# Walking a Minibinder Across the Surface of a SleB-Domain Cell Wall Hydrolase

The target is a SleB domain-containing cell wall hydrolase from Sphingomonadaceae; enzymes of this family help break down bacterial peptidoglycan. The binder is a 64-residue helical minibinder. Everything said here about structure and binding was inferred by computation, and none of it was observed in an experiment.

Target sequence: MQSAIDAPSTVDQAQVECMAKVIIHEAGNQPRLGRAAVAQVIRARTQDSRFATKPCAVVRQPGQFFNVDAYNPPRDTDQWREAVAIATQVLNGEGDNPVPGALFFHAASSPMKGRTKVGRIEGHVFYR

Starting design: MSKEEKEFVEKEFKKMAETYKGRTKEELIELFEGSVSSDLLKLFKNAEELVDEYLKWYEENILA

Here is the predicted structure of the unmutated complex.
């Protein structure tokens, strides 16, 4: 079912949905800036040769995330609508990237060592 | 590891063989160290153990 609030100009709705699921699953309890940063990591991966070239393929790469196809968060919620809006903005190339160059993120309580830190947003640290 | 978990791991390793073809051990460890919510990684001590087991499986099942 297509939501009326997710009618972006040029982005594939299936890709928006995959990204929105990751935003909620990984950063649903984080501020909007942190949720946007997670979305930007996924987009940045689509530009990097180590990863797939489309968001759904990126999030489905084995060993990287949860089972996105089995994850069905409630769709009639502000959380879902905001995640879709963020994903749509990011995939349209709109908005500033708060974590330029980041391809990874960890909980701030479990930081990665020996990796270049790009920045921290609340509960997450982002790495190149 | 349970029978169900072993089957899941083998299915994921088959996908990894296609997805990560040509990646070095170091590249794979780097990729999986960044995966805090990975269902697959949770079944291993850490990314290095996952990659070591995957590469052993790869040698025995793909290269053999």
């Amino acid at each position: 079912m297509q939501s009326a609030i997710d009618a972006p100009s040029t982005v594939d709705q299936a890709q928006v949905e995959c990204m929105a699921k990751v935003i909620i699953h990984e950063a649903g309890n984080q501020p909007r800036l942190g949720r946007a940063a997670v979305a930007q990591v996924i987009r940045a991966r689509t530009q990097d040769s180590r990863f797939a070239t489309k968001p759904c393929a990126v999030v489905r790469q084995p060993g990287q995330f949860f089972n996105v196809d089995a994850y069905n968060p409630p769709r009639d919620t502000d959380q879902w609508r905001e995640a879709v809006a963020i994903a749509t903005q990011v995939l349209n190339g709109e908005g500033d990237n708060p974590v330029p160059g980041a391809l990874f993120f960890h909980a701030a309580s479990s930081p990665m060592k020996g990796r270049t830190k790009v920045g921290r947003i609340e509960g997450h640290v982002f790495y190149r | 590891m349970s029978k169900e978990e072993k089957e899941f791991v083998e299915k994921e390793f088959k996908k990894m063989a296609e997805t990560y073809k040509g990646r070095t051990k170091e590249e794979l460890i780097e990729l999986f160290e960044g995966s805090v919510s990975s269902d697959l990684l949770k079944l291993f001590k850490n990314a290095e153990e996952l990659v070591d087991e995957y590469l052993k499986w790869y040698e025995e099942n793909i290269l053999a």

In the computed complex, the binder's first helix rested Lys15, Met16, Thr19 and Tyr20 against target Pro62. Arg23, in the loop that follows, hydrogen-bonded through its side chain to the backbone of target Ser49. On the second helix, Glu30 formed salt bridges with target Arg50 and Arg115, Leu31 packed on target Phe51, and Phe32 packed on target Gly63. The next loop, binder residues 35 to 40, ran past target Glu26, Gly63, Gln64, Asn67 and His106.

Each variant below carried two replacements and was compared with the running best, which at first was the starting design.

## Variant 1: Arg23 to Lys, Leu40 to Lys

This variant combined Arg23 to Lys with Leu40 to Lys. It scored far below the starting design, which remained the running best. Arg23 had bonded to the backbone of target Ser49 and packed on target Arg50, while Leu40 had packed on target Gly63. The variant could not be placed reliably, so its own contacts are unknown. One likely factor is that Lys40 put a charge where a nonpolar side chain had been.

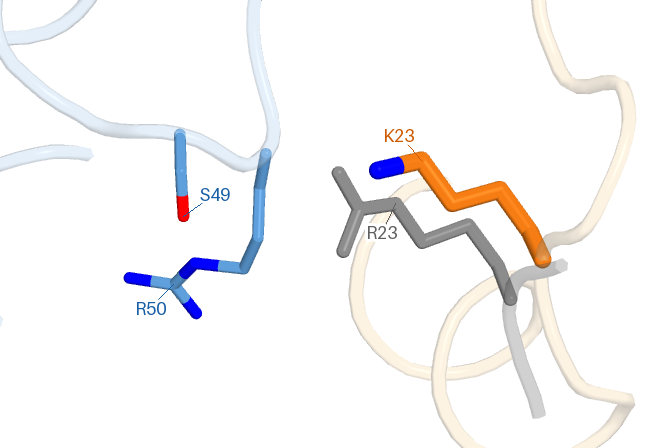
Close-up of Arg23 to Lys near target Ser49 and Arg50, with the old side chain in gray, the new one in orange and the target's residues in blue. Here and below, any dashes link polar atoms that lie close in one sampled model; some don't hold up in repeat predictions, and the text doesn't count them.

## Variant 2: Leu31 to Ile, Ser37 to Leu

Here Leu31 to Ile was paired with Ser37 to Leu. The variant is predicted to bind worse than the starting design, which was kept. Leu31 had packed on target Phe51, and its backbone had hydrogen-bonded to target Gln64. Ser37 had hydrogen-bonded to target Glu26, something a Leu side chain cannot do. That loss may have contributed, though the model offered no dependable pose to check.

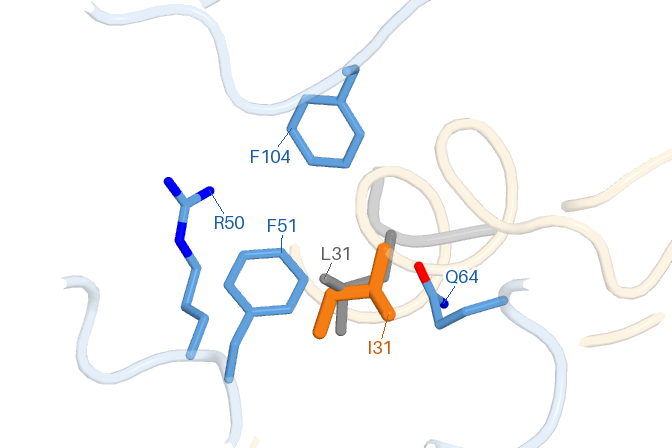
Close-up of Leu31 to Ile, laid onto the earlier design's pose, with target Arg50, Phe51, Gln64 and Phe104.

## Variant 3: Val36 to Ala, Leu40 to Arg

Val36 to Ala and Leu40 to Arg came next. Together they scored far below the starting design, and neither was carried forward. Val36 had packed on target His106 and Leu40 on target Gly63. Ala is smaller than Val, and Arg brings a charge, so both replacements probably weakened nonpolar packing. With the new pose uncertain, that remains an inference.

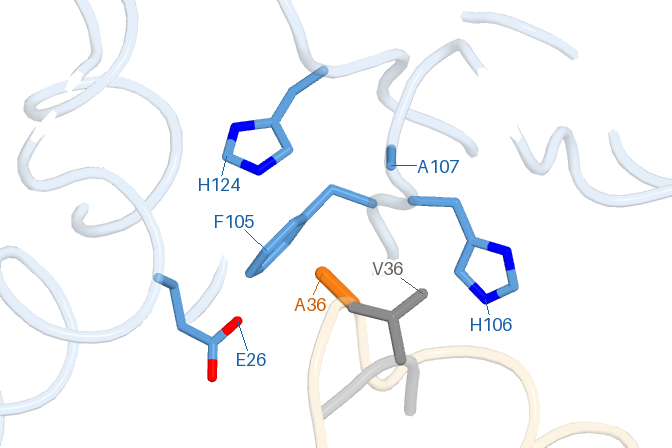
Close-up of Val36 to Ala, with target Glu26, Phe105, His106, Ala107 and His124.

## Variant 4: Leu31 to Phe, Phe32 to Thr

This variant changed two neighbors on the second helix, Leu31 to Phe and Phe32 to Thr. It is predicted to bind worse, and the starting design stayed in place. Before the change, Leu31 packed on target Phe51 and Phe32 on target Gly63. Thr is smaller and more polar than Phe, which may have cost packing at position 32. No trustworthy pose shows where either new side chain went.

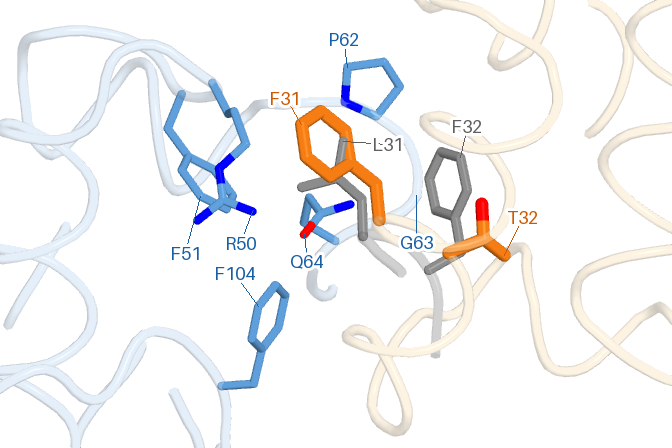
Close-up of Leu31 to Phe and Phe32 to Thr, with target Arg50, Phe51, Pro62, Gly63, Gln64 and Phe104.

## Variant 5: Ser37 to Asp, Glu48 to Lys

Ser37 to Asp in the loop was joined by Glu48 to Lys on the third helix. The pair scored far above the starting design and became the running best, so both replacements were carried forward.

Ser37's hydrogen bond to target Glu26 gave way to packing by Asp37 on target His25 and Glu26. Nearby, the backbone of Val36 gained a hydrogen bond with the backbone of target Gln64. Yet Asp37 also sat close to the like charge of Glu26, normally unfavorable, and some contacts of Arg23, Glu30 and Ser35 were lost. Position 48 had no steady target contact before or after. The contacts therefore do not fully explain the large gain, nor show which replacement earned it.

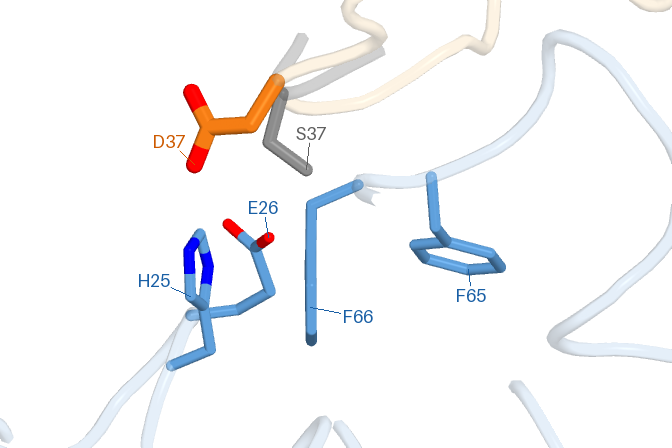
Close-up of Ser37 to Asp, with target His25, Glu26, Phe65 and Phe66.

## Variant 6: Leu31 to Phe, Ser35 to Thr

Leu31 to Phe returned, this time with Ser35 to Thr. The variant scored far below the running best and was dropped. In the running best, Leu31 packed on target Phe51 and Gln64, while Ser35 hydrogen-bonded through its side chain to the backbone of Gly63. Both new side chains are larger than the old ones, so crowding is possible, but the variant's placement was too uncertain to confirm it.

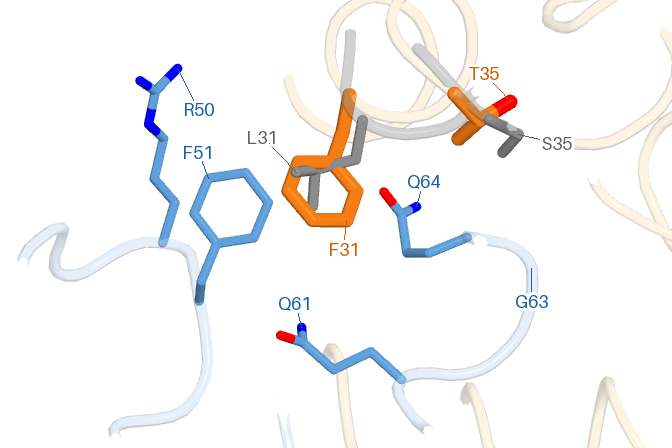
Close-up of Leu31 to Phe and Ser35 to Thr, with target Arg50, Phe51, Gln61, Gly63 and Gln64.

## Variant 7: Glu12 to Ile, Thr19 to Gln

On the first helix, Glu12 to Ile was combined with Thr19 to Gln. This variant is predicted to bind far worse, leaving the running best unchanged. Ile12 did pack on target Pro62, where Glu12 had made only slight contact. Gln19 kept Pro62 but lost Thr19's packing on target Gln61, Met16 lost Pro62, and Ser35 lost its bond to the backbone of Gly63. These losses may have outweighed the one new contact, though they seem modest for so large a drop.

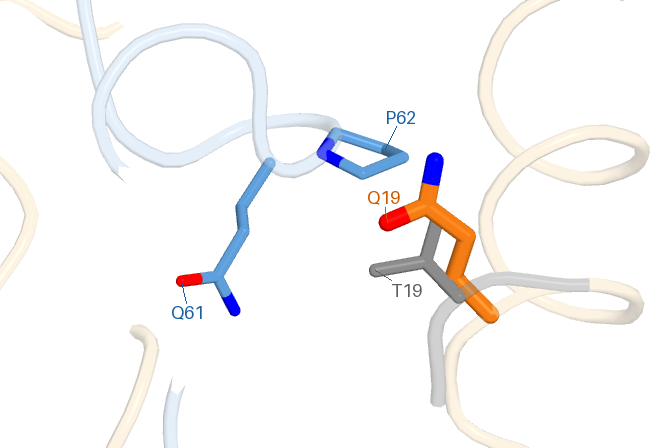
Close-up of Thr19 to Gln, with target Gln61 and Pro62.

## Variant 8: Lys15 to Met, Gly34 to Leu

Lys15 to Met on the first helix accompanied Gly34 to Leu at the end of the second. This variant scored above the running best and replaced it, so both changes were carried forward alongside Asp37 and Lys48.

Met15 packed on target Pro62 just as Lys15 had. Gly34 had made only slight contacts, whereas Leu34 packed on target Phe51 and Phe104, and its backbone hydrogen-bonded to Arg45. Added nonpolar packing against two aromatic residues is a plausible reason for the gain, although the two replacements were never tested apart.

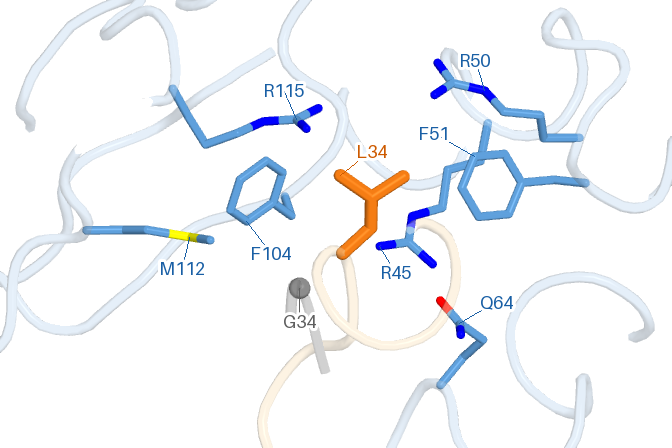
Close-up of Gly34 to Leu, with target Arg45, Arg50, Phe51, Gln64, Phe104, Met112 and Arg115.

## Variant 9: Leu31 to Val, Val36 to Ile

Leu31 to Val and Val36 to Ile were both swaps between nonpolar side chains. Even so, the variant scored far below the running best and was set aside. Ile36 kept every listed contact of Val36, including packing on target Phe65, Phe104 and Phe105. Val31 kept the backbone bond to target Gln64 but packed on Arg50 instead of Phe51 and Gln64. The shorter side chain may have given up useful packing, but that alone hardly accounts for the size of the fall.

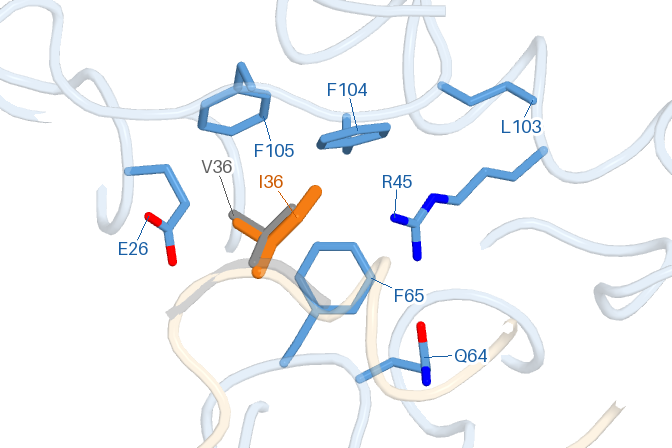
Close-up of Val36 to Ile, with target Glu26, Arg45, Gln64, Phe65, Leu103, Phe104 and Phe105.

## Variant 10: Tyr20 to Leu, Phe32 to Tyr

In this variant Tyr20 to Leu removed a hydroxyl and Phe32 to Tyr added one. It is predicted to bind far worse than the running best, which stood. Tyr20 had packed on target Pro62 and hydrogen-bonded to its backbone; Leu20 cannot make that side-chain bond, a probable cost. Phe32 had packed on target Gly63, and what Tyr32 did there is unclear for want of a reliable pose.

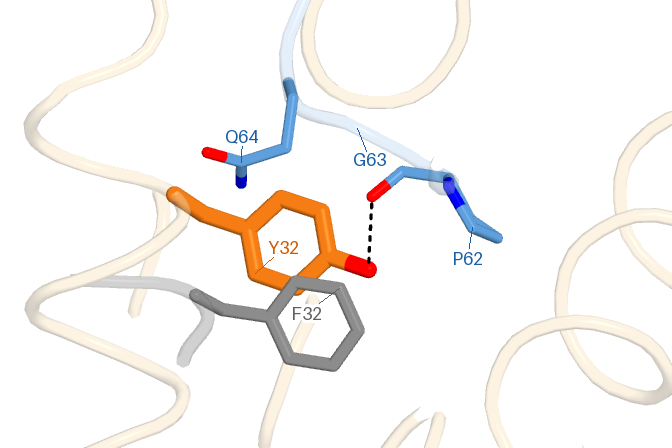
Close-up of Phe32 to Tyr, with target Pro62, Gly63 and Gln64.

## Variant 11: Leu31 to Lys, Glu33 to Met

Leu31 to Lys was tried with Glu33 to Met. The result was far below the running best, and neither replacement was kept. Leu31 had packed on target Phe51 and Gln64, while Glu33 had only brushed target Phe104 and Met112. A charged Lys probably suits the place beside Phe51 poorly. The model did not settle on a pose that could test this.

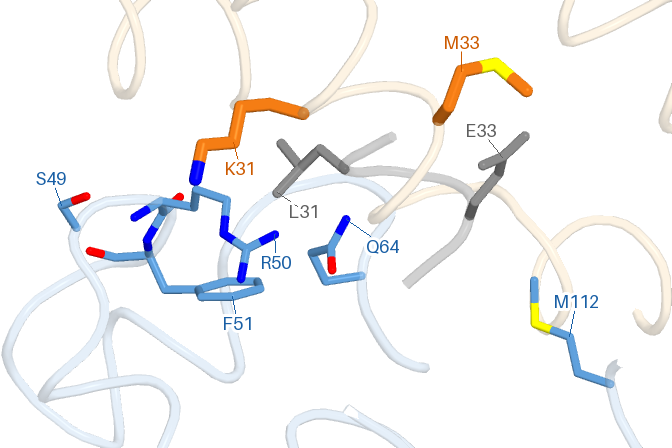
Close-up of Leu31 to Lys and Glu33 to Met, laid onto the earlier design's pose, with target Ser49, Arg50, Phe51, Gln64 and Met112.

## Variant 12: Glu30 to Met, Asp39 to Ser

Glu30 to Met and Asp39 to Ser each removed a negative charge. The variant scored far below the running best, which was retained. Glu30 had formed salt bridges with target Arg50 and Arg115, and uncharged Met cannot replace them; this is the likeliest cost. Asp39 had packed on target Phe66 and hydrogen-bonded to the backbone of Asn67. Whether Ser39 kept any of this is unknown.

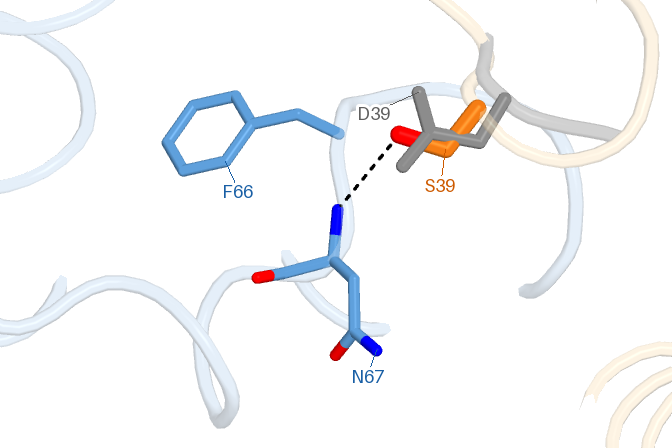
Close-up of Asp39 to Ser, with target Phe66 and Asn67.

## Variant 13: Met16 to Trp, Arg23 to Trp

Two Trp residues entered together, through Met16 to Trp and Arg23 to Trp. Predicted binding was far worse, and the running best held. Met16 had packed on target Pro62. Arg23 had packed on target Arg50 and hydrogen-bonded to its backbone. Trp is bulkier than Met and lacks Arg's charge, so both sites may have suffered, but no convincing pose was available to judge.

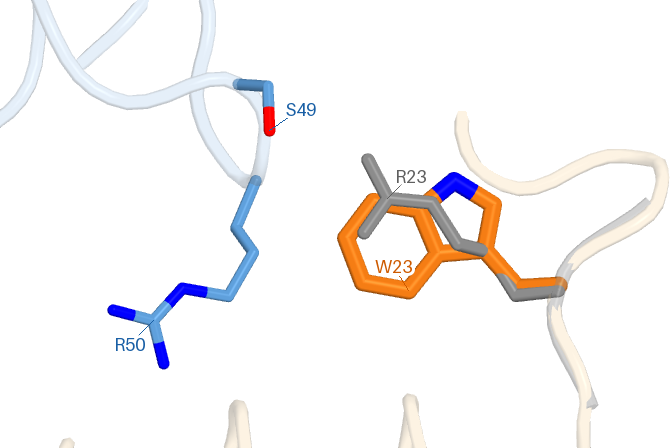
Close-up of Arg23 to Trp, laid onto the earlier design's pose, with target Ser49 and Arg50.

## Variant 14: Glu33 to Val, Asp37 to Gln

Glu33 to Val was paired with Asp37 to Gln. Although the latter removed the like charge beside target Glu26, the variant scored far below the running best and was not kept. Asp37 had packed on Glu26, while Glu33 had made only slight contacts with Phe104 and Met112. Simple charge repulsion would have suggested some relief at position 37, so the known contacts do not explain this result.

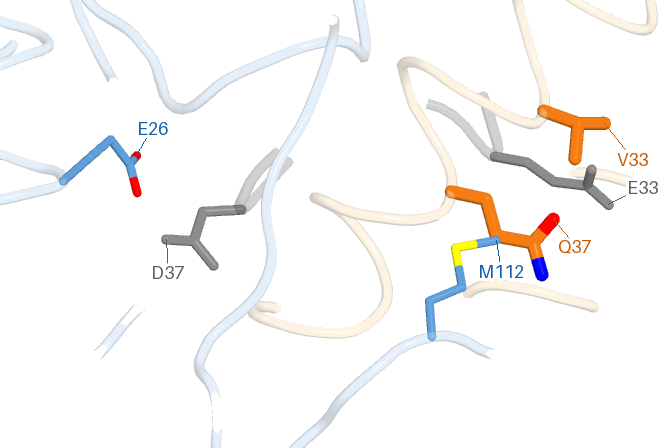
Close-up of Asp37 to Gln and Glu33 to Val, laid onto the earlier design's pose, with target Glu26 and Met112.

## Variant 15: Ser35 to Phe, Asp39 to Tyr

Ser35 to Phe and Asp39 to Tyr placed two aromatic rings in the binding loop. The variant is predicted to bind far worse, so the running best was unchanged. Ser35 had packed on target Gln64. Asp39 had packed on Phe66, bonded to the backbone of Asn67, and paired backbone to backbone with Phe65. The much larger side chains may not have fit this close-lying loop, but their positions could not be predicted with confidence.

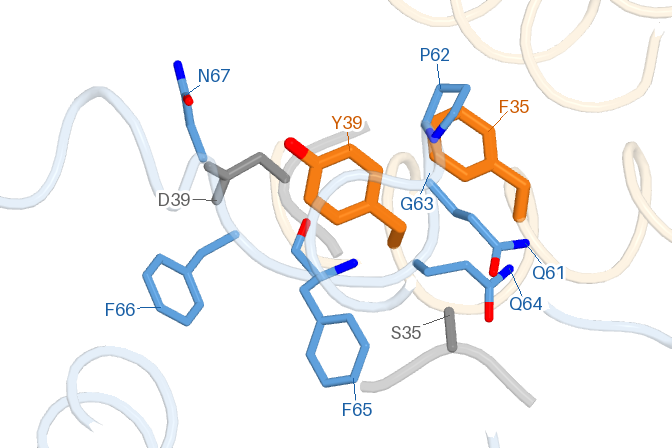
Close-up of Asp39 to Tyr and Ser35 to Phe, laid onto the earlier design's pose, with target Gln61, Pro62, Gly63, Gln64, Phe65, Phe66 and Asn67.

## Variant 16: Arg23 to Met, Phe32 to Leu

The variant joined Arg23 to Met with Phe32 to Leu. It scored far below the running best and was rejected. Leu32 still packed on target Gly63, but Met23 held no steady contact, losing Arg23's packing on Arg50 and its bond to that residue's backbone. Glu30 also lost its salt bridge with Arg50, and Leu34 moved off Phe51 toward Met112 and Arg115. The loss of polar contacts around Arg50 probably mattered.

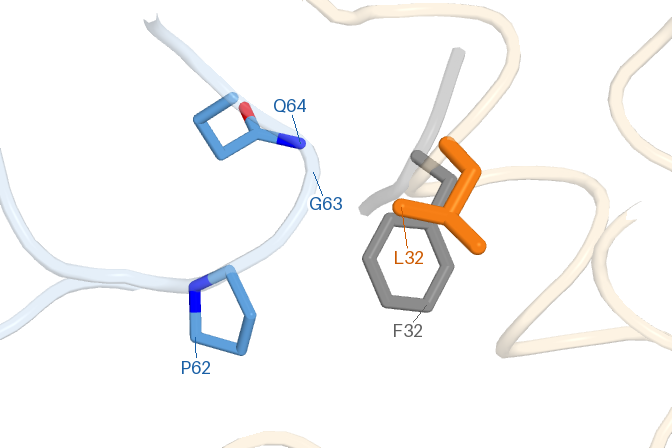
Close-up of Phe32 to Leu, with target Pro62, Gly63 and Gln64.

## The overall best design

The best design was variant 8, with Met15, Leu34, Asp37 and Lys48. It is predicted to bind far better than the starting design, and its modelled interface is confident.

Final design: MSKEEKEFVEKEFKMMAETYKGRTKEELIELFELSVDSDLLKLFKNAKELVDEYLKWYEENILA

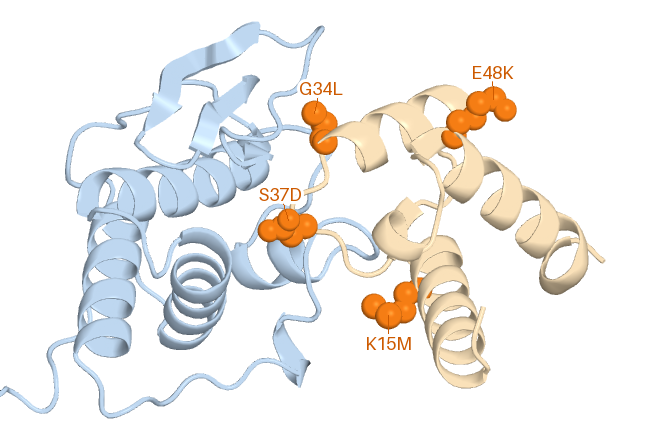
The whole final complex, with the target in pale blue, the binder in pale orange and the side chains that differ from the start as orange spheres.

## What this target wants from a binder

Because every variant carried two replacements, these lessons describe what the predictions favor, not the proven effect of any single residue.

Around target Pro62, the predictions favor a first helix with Met15, Met16, Thr19 and Tyr20, where Tyr20 adds a hydrogen bond to its packing. Near target Arg50 and Arg115, they favor a negative charge at position 30 and Arg at 23; Lys, Trp and Met at 23 all appeared in variants that fared far worse.

Beside target Phe51 and Phe104, they favor nonpolar side chains: Leu at 34 and Leu at 31, where Ile, Val, Phe and Lys all came with losses. Phe32 is best kept against target Gly63, since Thr, Tyr and Leu did not improve on it in their pairings.

In the loop, the favored residues are Ser35, Val36, Asp39 and Leu40. Bulky rings at 35 and 39, and positive charges at 40, are best avoided. Asp37 belongs to the best design despite its closeness to target Glu26, and the reason remains open. So does any contribution from Lys48, which makes no steady contact with the target.